User: Which surface of the target does this minibinder cover? The target is an SRPBCC domain-containing protein from Weeksellaceae.

Target sequence: MKKLSFTEIIYAQPKYVHKVMLAPDSYRIWTKPFSETSDYKGDWSEGSTVYFTSENEHGTSGIISEIEENKIGESIKMRHIGMLKNGREIYEGPEIDSWKNAEESYKFDNVEGHTRLTCSVQIDENIDSETEMRHMWLNALRSLKEICED

Starting binder: MIITLEELKELAERLAKKHNLKYEIKMVPMGPGFAMYVVRFTDENGNTRYIYARLYADDKVEVEKQELEEE

Here is the predicted structure of the unmutated complex.
Amino acid sequence: MKKLSFTEIIYAQPKYVHKVMLAPDSYRIWTKPFSETSDYKGDWSEGSTVYFTSENEHGTSGIISEIEENKIGESIKMRHIGMLKNGREIYEGPEIDSWKNAEESYKFDNVEGHTRLTCSVQIDENIDSETEMRHMWLNALRSLKEICED
Amino acid sequence: MIITLEELKELAERLAKKHNLKYEIKMVPMGPGFAMYVVRFTDENGNTRYIYARLYADDKVEVEKQELEEE
């Protein structure tokens, strides 16, 4: 797998950016570039499972992740372990095998009282999804910046 | 266009055959709660073309970008 990173400069303290990122109401806003109904179930604690979901006329789909690290104002790290399809949890098989255990991480660097936020995701090096993924992530991080700076 | 995953595979097979290409299909999680099927076509020179299709919970896919046509 290869690693993609996306960076945003946010004029707010790292602990505040971290809180806004994970708060339920703001989470549903800044993640809209991925899905209009983007939501999560879970509490983000280290070792816990979080269900990242979206809903539409085709039902509820999602990605199931294990939180490996959550250091307030410093870092978040998770591992994608499965999929959710209308209540079915799927942890193995051809839909999962190419990306199972892929890491997603956030690093919050303090830059003179502001935040340099770096989001990193692992992707399959044999499939080029970078252009589409970059568009969605950069729009999402810009939205997070706007919420934090309002 | 919304089609089944089987119909996407059939489309990929037809396009690969028509254009004399190799292809592969993989699921890619693009972000929180969101995944796509990505079809990659490769010619003998390593040039690539793609289909991107959003996956739904009922195993339907919505083709959002298609770089190779049957016509």

Model: The 71-residue binder lies across parts of the target's strands, helices and connecting loops, a surface mixing aromatic, aliphatic and polar side chains. Every structure and binding effect here is calculated rather than measured.

User: What happens on swapping binder Pro32 to Ala?

Model: The variant is predicted to bind better and becomes the current lead. In this binder loop, proline rests against target Phe34, Phe52 and Trp137. Alanine touches target Thr31 and Phe34 and adds backbone hydrogen bonds to Tyr27 and Glu104. Proline has no backbone NH, so supplying one may help.

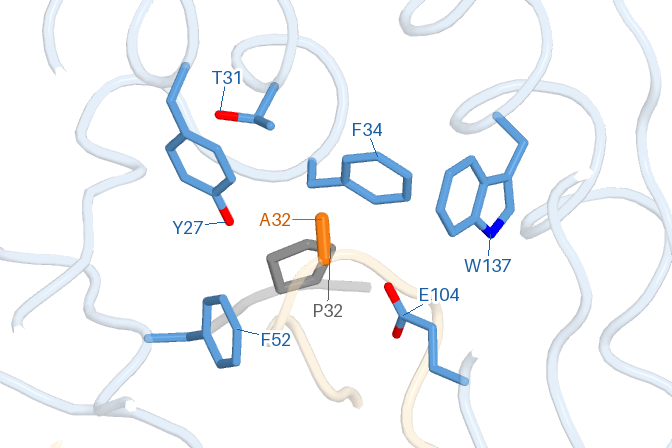
Binder Pro32 to Ala, with the old side chain gray, the new one orange, and target residues including Tyr27, Phe34 and Glu104 blue. The close-ups each come from a single predicted structure, whose polar contacts are dashed; only those that persist from model to model count as bonds in the text.

User: And binder Asp59 to Tyr?

Model: That is a predicted loss, so aspartate stays. This loop residue forms a salt bridge with target Lys85, whereas tyrosine finds no lasting partner. Losing the charge pair is the likely cost.

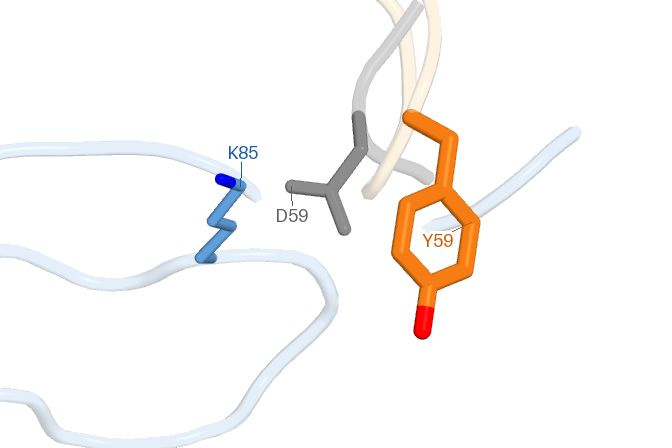
Binder Asp59 to Tyr, beside target Lys85.

User: What about binder Lys60 to His?

Model: It comes out behind in the prediction. Either strand residue touches target His58, but binder Asp58 loses its hydrogen bond to that histidine, so the cost may be indirect.

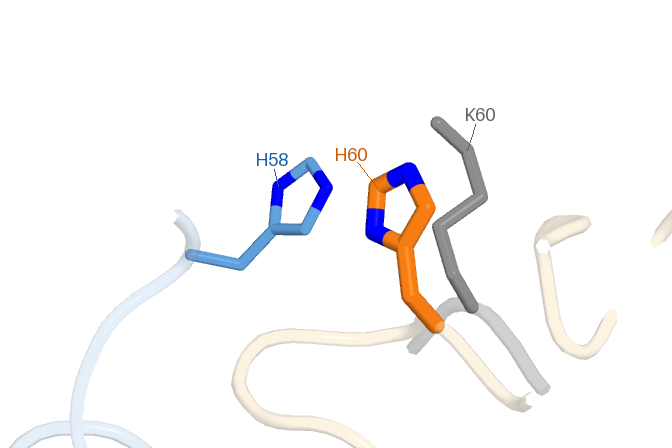
Binder Lys60 to His, with target His58.

User: How does binder Ala32 to Val fare?

Model: It is predicted to impair binding, and alanine stays. Valine reaches more target aromatics, including Trp30 and Trp137, but gives up the backbone hydrogen bond to Tyr27. Its branched side chain may seat the loop less well.

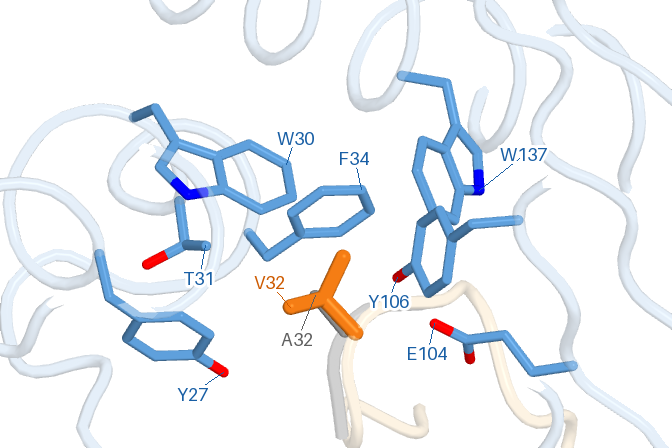
Binder Ala32 to Val, among target Tyr27, Trp30, Phe34 and Trp137.

User: What does binder Leu55 to Phe do?

Model: This swap is a predicted gain and joins the current lead. Leucine on this strand meets only target Lys85, while phenylalanine also reaches Ser61 and Met83. The broad ring probably covers that patch more fully.

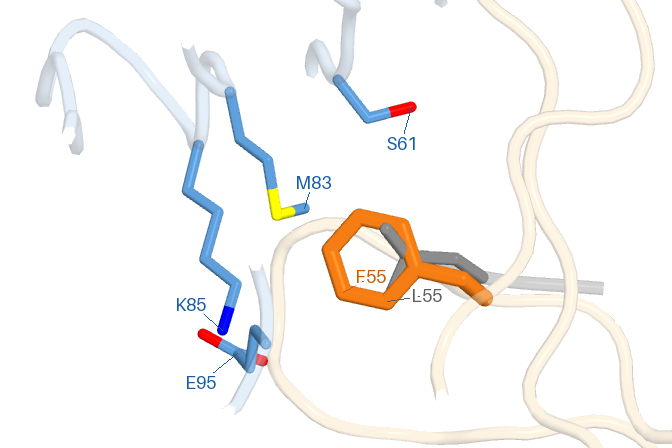
Binder Leu55 to Phe, with target Ser61, Met83 and Lys85.

User: Suppose the binder takes Met27 to Leu, Arg40 to Lys and Asp58 to Gly together?

Model: The variant comes out ahead in the prediction, and all three carry forward. On the binder's strands, Leu27 keeps contact with target Met83 and adds a backbone hydrogen bond to Trp99. Binder Lys40 still bonds to target Asn126's backbone but leans on Ile127 instead of Asn126. Binder Gly58, in a loop, surrenders aspartate's hydrogen bond to target His58. No single swap can be credited.

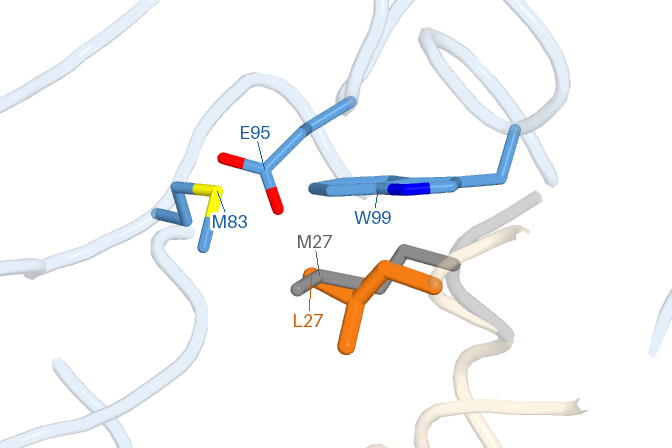
Binder Met27 to Leu, near target Met83, Glu95 and Trp99.

User: And binder Ala57 to Gly?

Model: By the model, it is less likely to bind. Alanine on this strand nestles against target His58, Gly59 and Thr60, with a backbone hydrogen bond to Asn56. Glycine only grazes that loop, suggesting that the methyl group or a stiffer backbone matters.

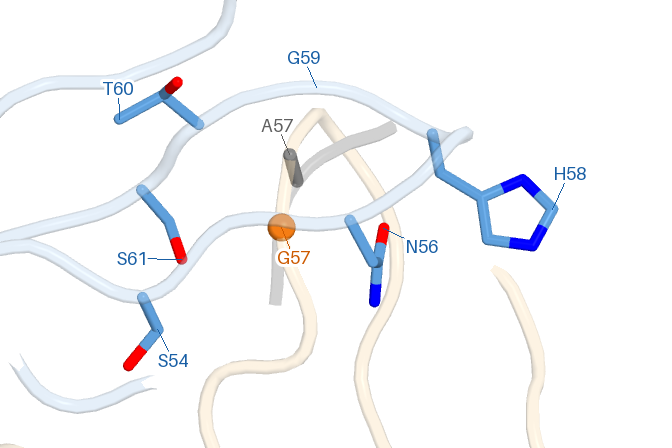
Binder Ala57 to Gly, beside target Asn56, His58, Gly59 and Thr60.

User: How about binder Arg54 to Lys?

Model: Predicted binding is about the same, so arginine remains. From its strand, arginine hydrogen-bonds to the backbone of target Pro33 and Phe34. Lysine keeps only the latter bond, which may suffice.

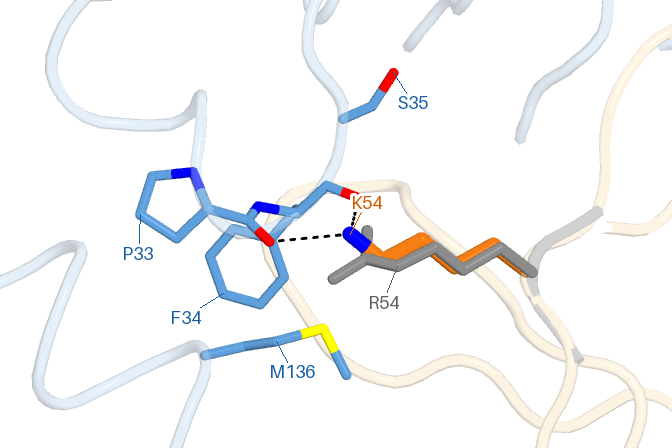
Binder Arg54 to Lys, with target Pro33 and Phe34.

User: What comes of binder Ala35 to Met?

Model: The prediction is essentially level, and the current lead stands. Alanine on this strand touches target Ile63, and methionine extends to Gly62 and Met83 too. Binder Ala32 loses its backbone hydrogen bonds, however, perhaps cancelling the added packing.

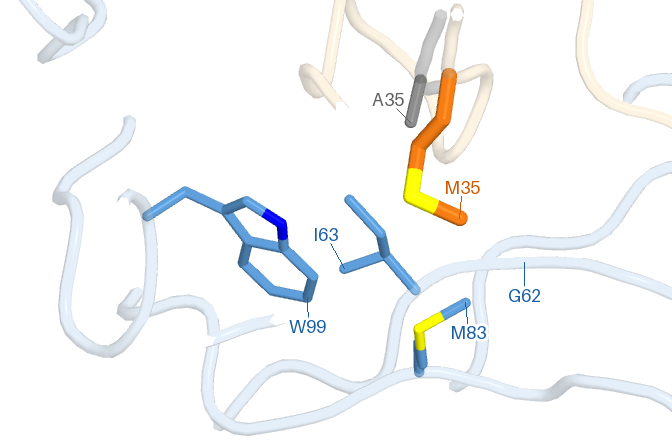
Binder Ala35 to Met, near target Gly62, Ile63 and Met83.

User: What if the binder combines Lys40 to Pro, Gly58 to Asp and Lys65 to Gly?

Model: Together they are predicted to bind worse, and none is kept. Binder Asp58 regains its hydrogen bond to target His58, but proline abandons target Asn126 and Ile127, and glycine removes a salt bridge to target Glu132. Both can also unsettle strands, though the blame cannot be apportioned.

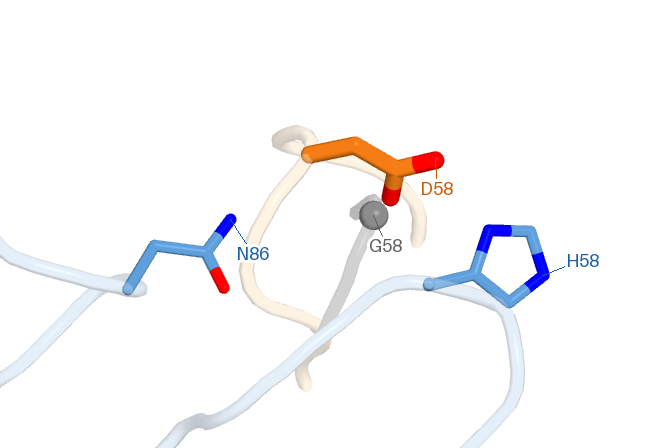
Binder Gly58 to Asp, with target His58 and Asn86.

User: And binder Phe55 to Ile?

Model: A predicted loss follows. Isoleucine merely brushes target Ser61, giving up the ring's contacts with Met83 and Lys85, and binder Asp59 loses its salt bridge. Since leucine also trails phenylalanine, reach and shape seem to matter beyond hydrophobicity.

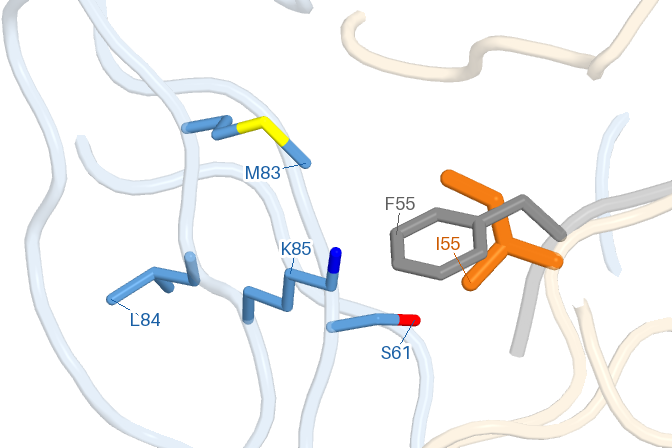
Binder Phe55 to Ile, beside target Ser61, Met83 and Lys85.

User: How does binder Phe34 to Trp compare?

Model: It falls behind the current lead in the prediction. Both rings on this strand touch the target's own Phe34 and Ser35, but tryptophan trades target Met136 for Ser54 and hydrogen-bonds to target Phe34's backbone. Binder Ala32 loses its backbone bonds, so the larger ring may displace the neighbouring loop.

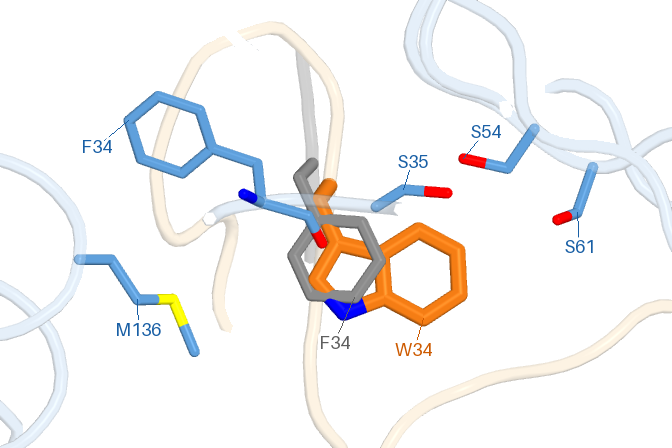
Binder Phe34 to Trp, among target Phe34, Ser35, Ser54 and Met136.

User: What about binder Met30 to Leu, Phe55 to Pro and Ala57 to Ser?

Model: This variant is predicted to bind far worse. All three sit on strands. Leucine keeps target Met133 and Met136 but loses Ser129 and Glu132. Proline forfeits target Met83 and Lys85, and serine loses target Thr60 and the backbone bond to Asn56. Proline may distort its strand, but its effect is not isolated.

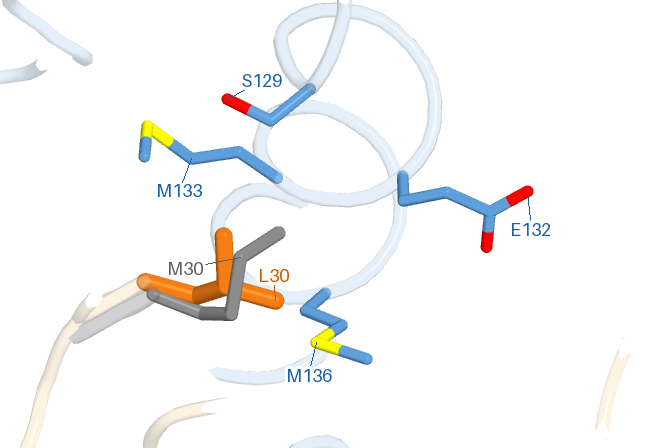
Binder Met30 to Leu, with target Ser129, Glu132, Met133 and Met136.

User: And binder Ala32 to Pro, in the current lead?

Model: The model makes it less likely to bind. Proline touches target Phe34 and Trp137, but the backbone hydrogen bonds to Tyr27 and Glu104 vanish, again suggesting that this loop benefits from a free NH.

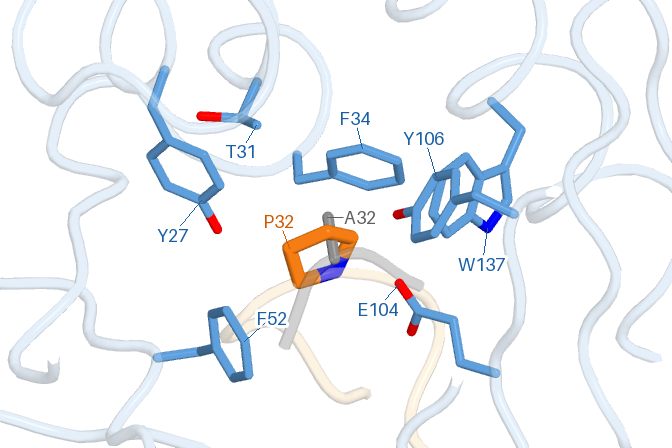
Binder Ala32 to Pro, near target Tyr27, Phe34, Glu104 and Trp137.

User: What does binder Gly33 to Arg do?

Model: The swap is predicted to impair binding. Glycine in this loop makes little contact, while arginine gains a salt bridge to target Glu104, hydrogen bonds to Tyr27 and Tyr106, and aromatic packing. Yet binder Met30 loses target Glu132 and Met136, so accommodating arginine may cost more than it returns.

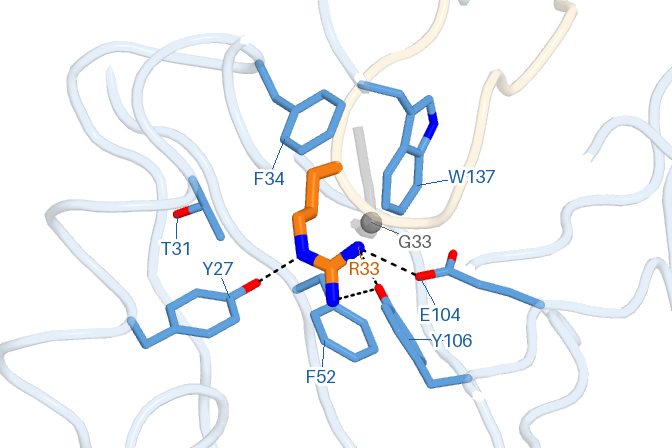
Binder Gly33 to Arg, among target Tyr27, Phe52, Glu104 and Tyr106.

User: How do binder Gly31 to Ala, Arg54 to Tyr and Tyr56 to Ile fare together?

Model: They bring a large predicted loss. Among these strand residues, alanine gains packing against target Phe34 and Trp137, and isoleucine gains a backbone bond to target Asn56, where their predecessors made scant contact. Tyrosine exchanges arginine's bonds to the target backbone for contacts with Glu132 and Met136. Binder Met30 and Ala32 lose some contacts, but these shifts do not clearly explain so large a drop.

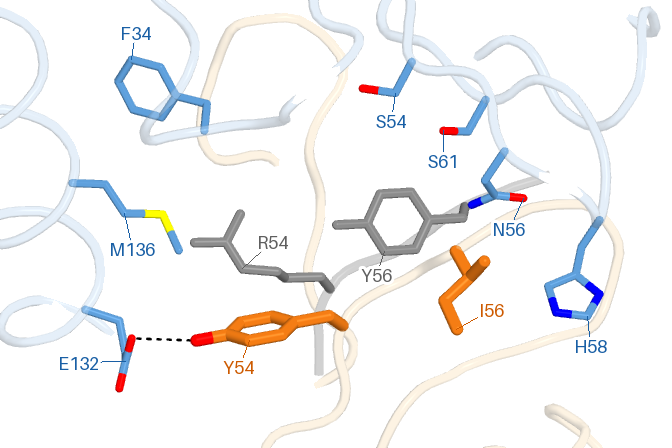
Binder Arg54 to Tyr and Tyr56 to Ile, with target Phe34, Asn56, Glu132 and Met136.

User: Which design is best overall?

Model: The current lead, predicted to bind far better than the start, carries Met27 to Leu, Pro32 to Ala, Arg40 to Lys, Leu55 to Phe and Asp58 to Gly. Its interface is modelled with confidence.

Final binder: MIITLEELKELAERLAKKHNLKYEIKLVPMGAGFAMYVVKFTDENGNTRYIYARFYAGDKVEVEKQELEEE

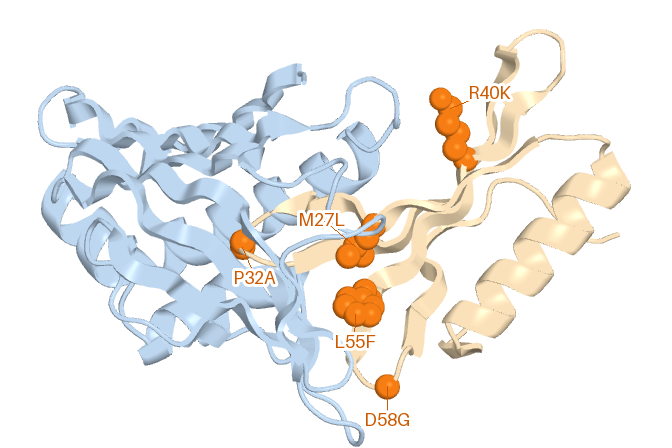
The final complex, with the target pale blue, the binder pale orange, and side chains that differ from the start as orange spheres.

User: What does this target want from a binder?

Model: The predictions favor a small-residue binder loop, Ala32 and Gly33, with alanine's backbone bonding to target Tyr27 and Glu104. They also favor binder Phe55's ring across target Ser61, Met83 and Lys85, binder Asp59's negative charge beside that lysine, binder Ala57 against the target's His58 loop, and binder Phe34 against target Phe34 and Met136. Arginine or lysine serves at binder position 54, and alanine or methionine at 35.

Binder Met30 lies along target Met133 and Met136, while binder Lys26 and Lys65 pair with target Asp124 and Glu132, though none was varied alone. The predictions argue against extra bulk at binder positions 32 to 34, trimming 55 or 57, and assuming that added contacts help when they displace existing ones.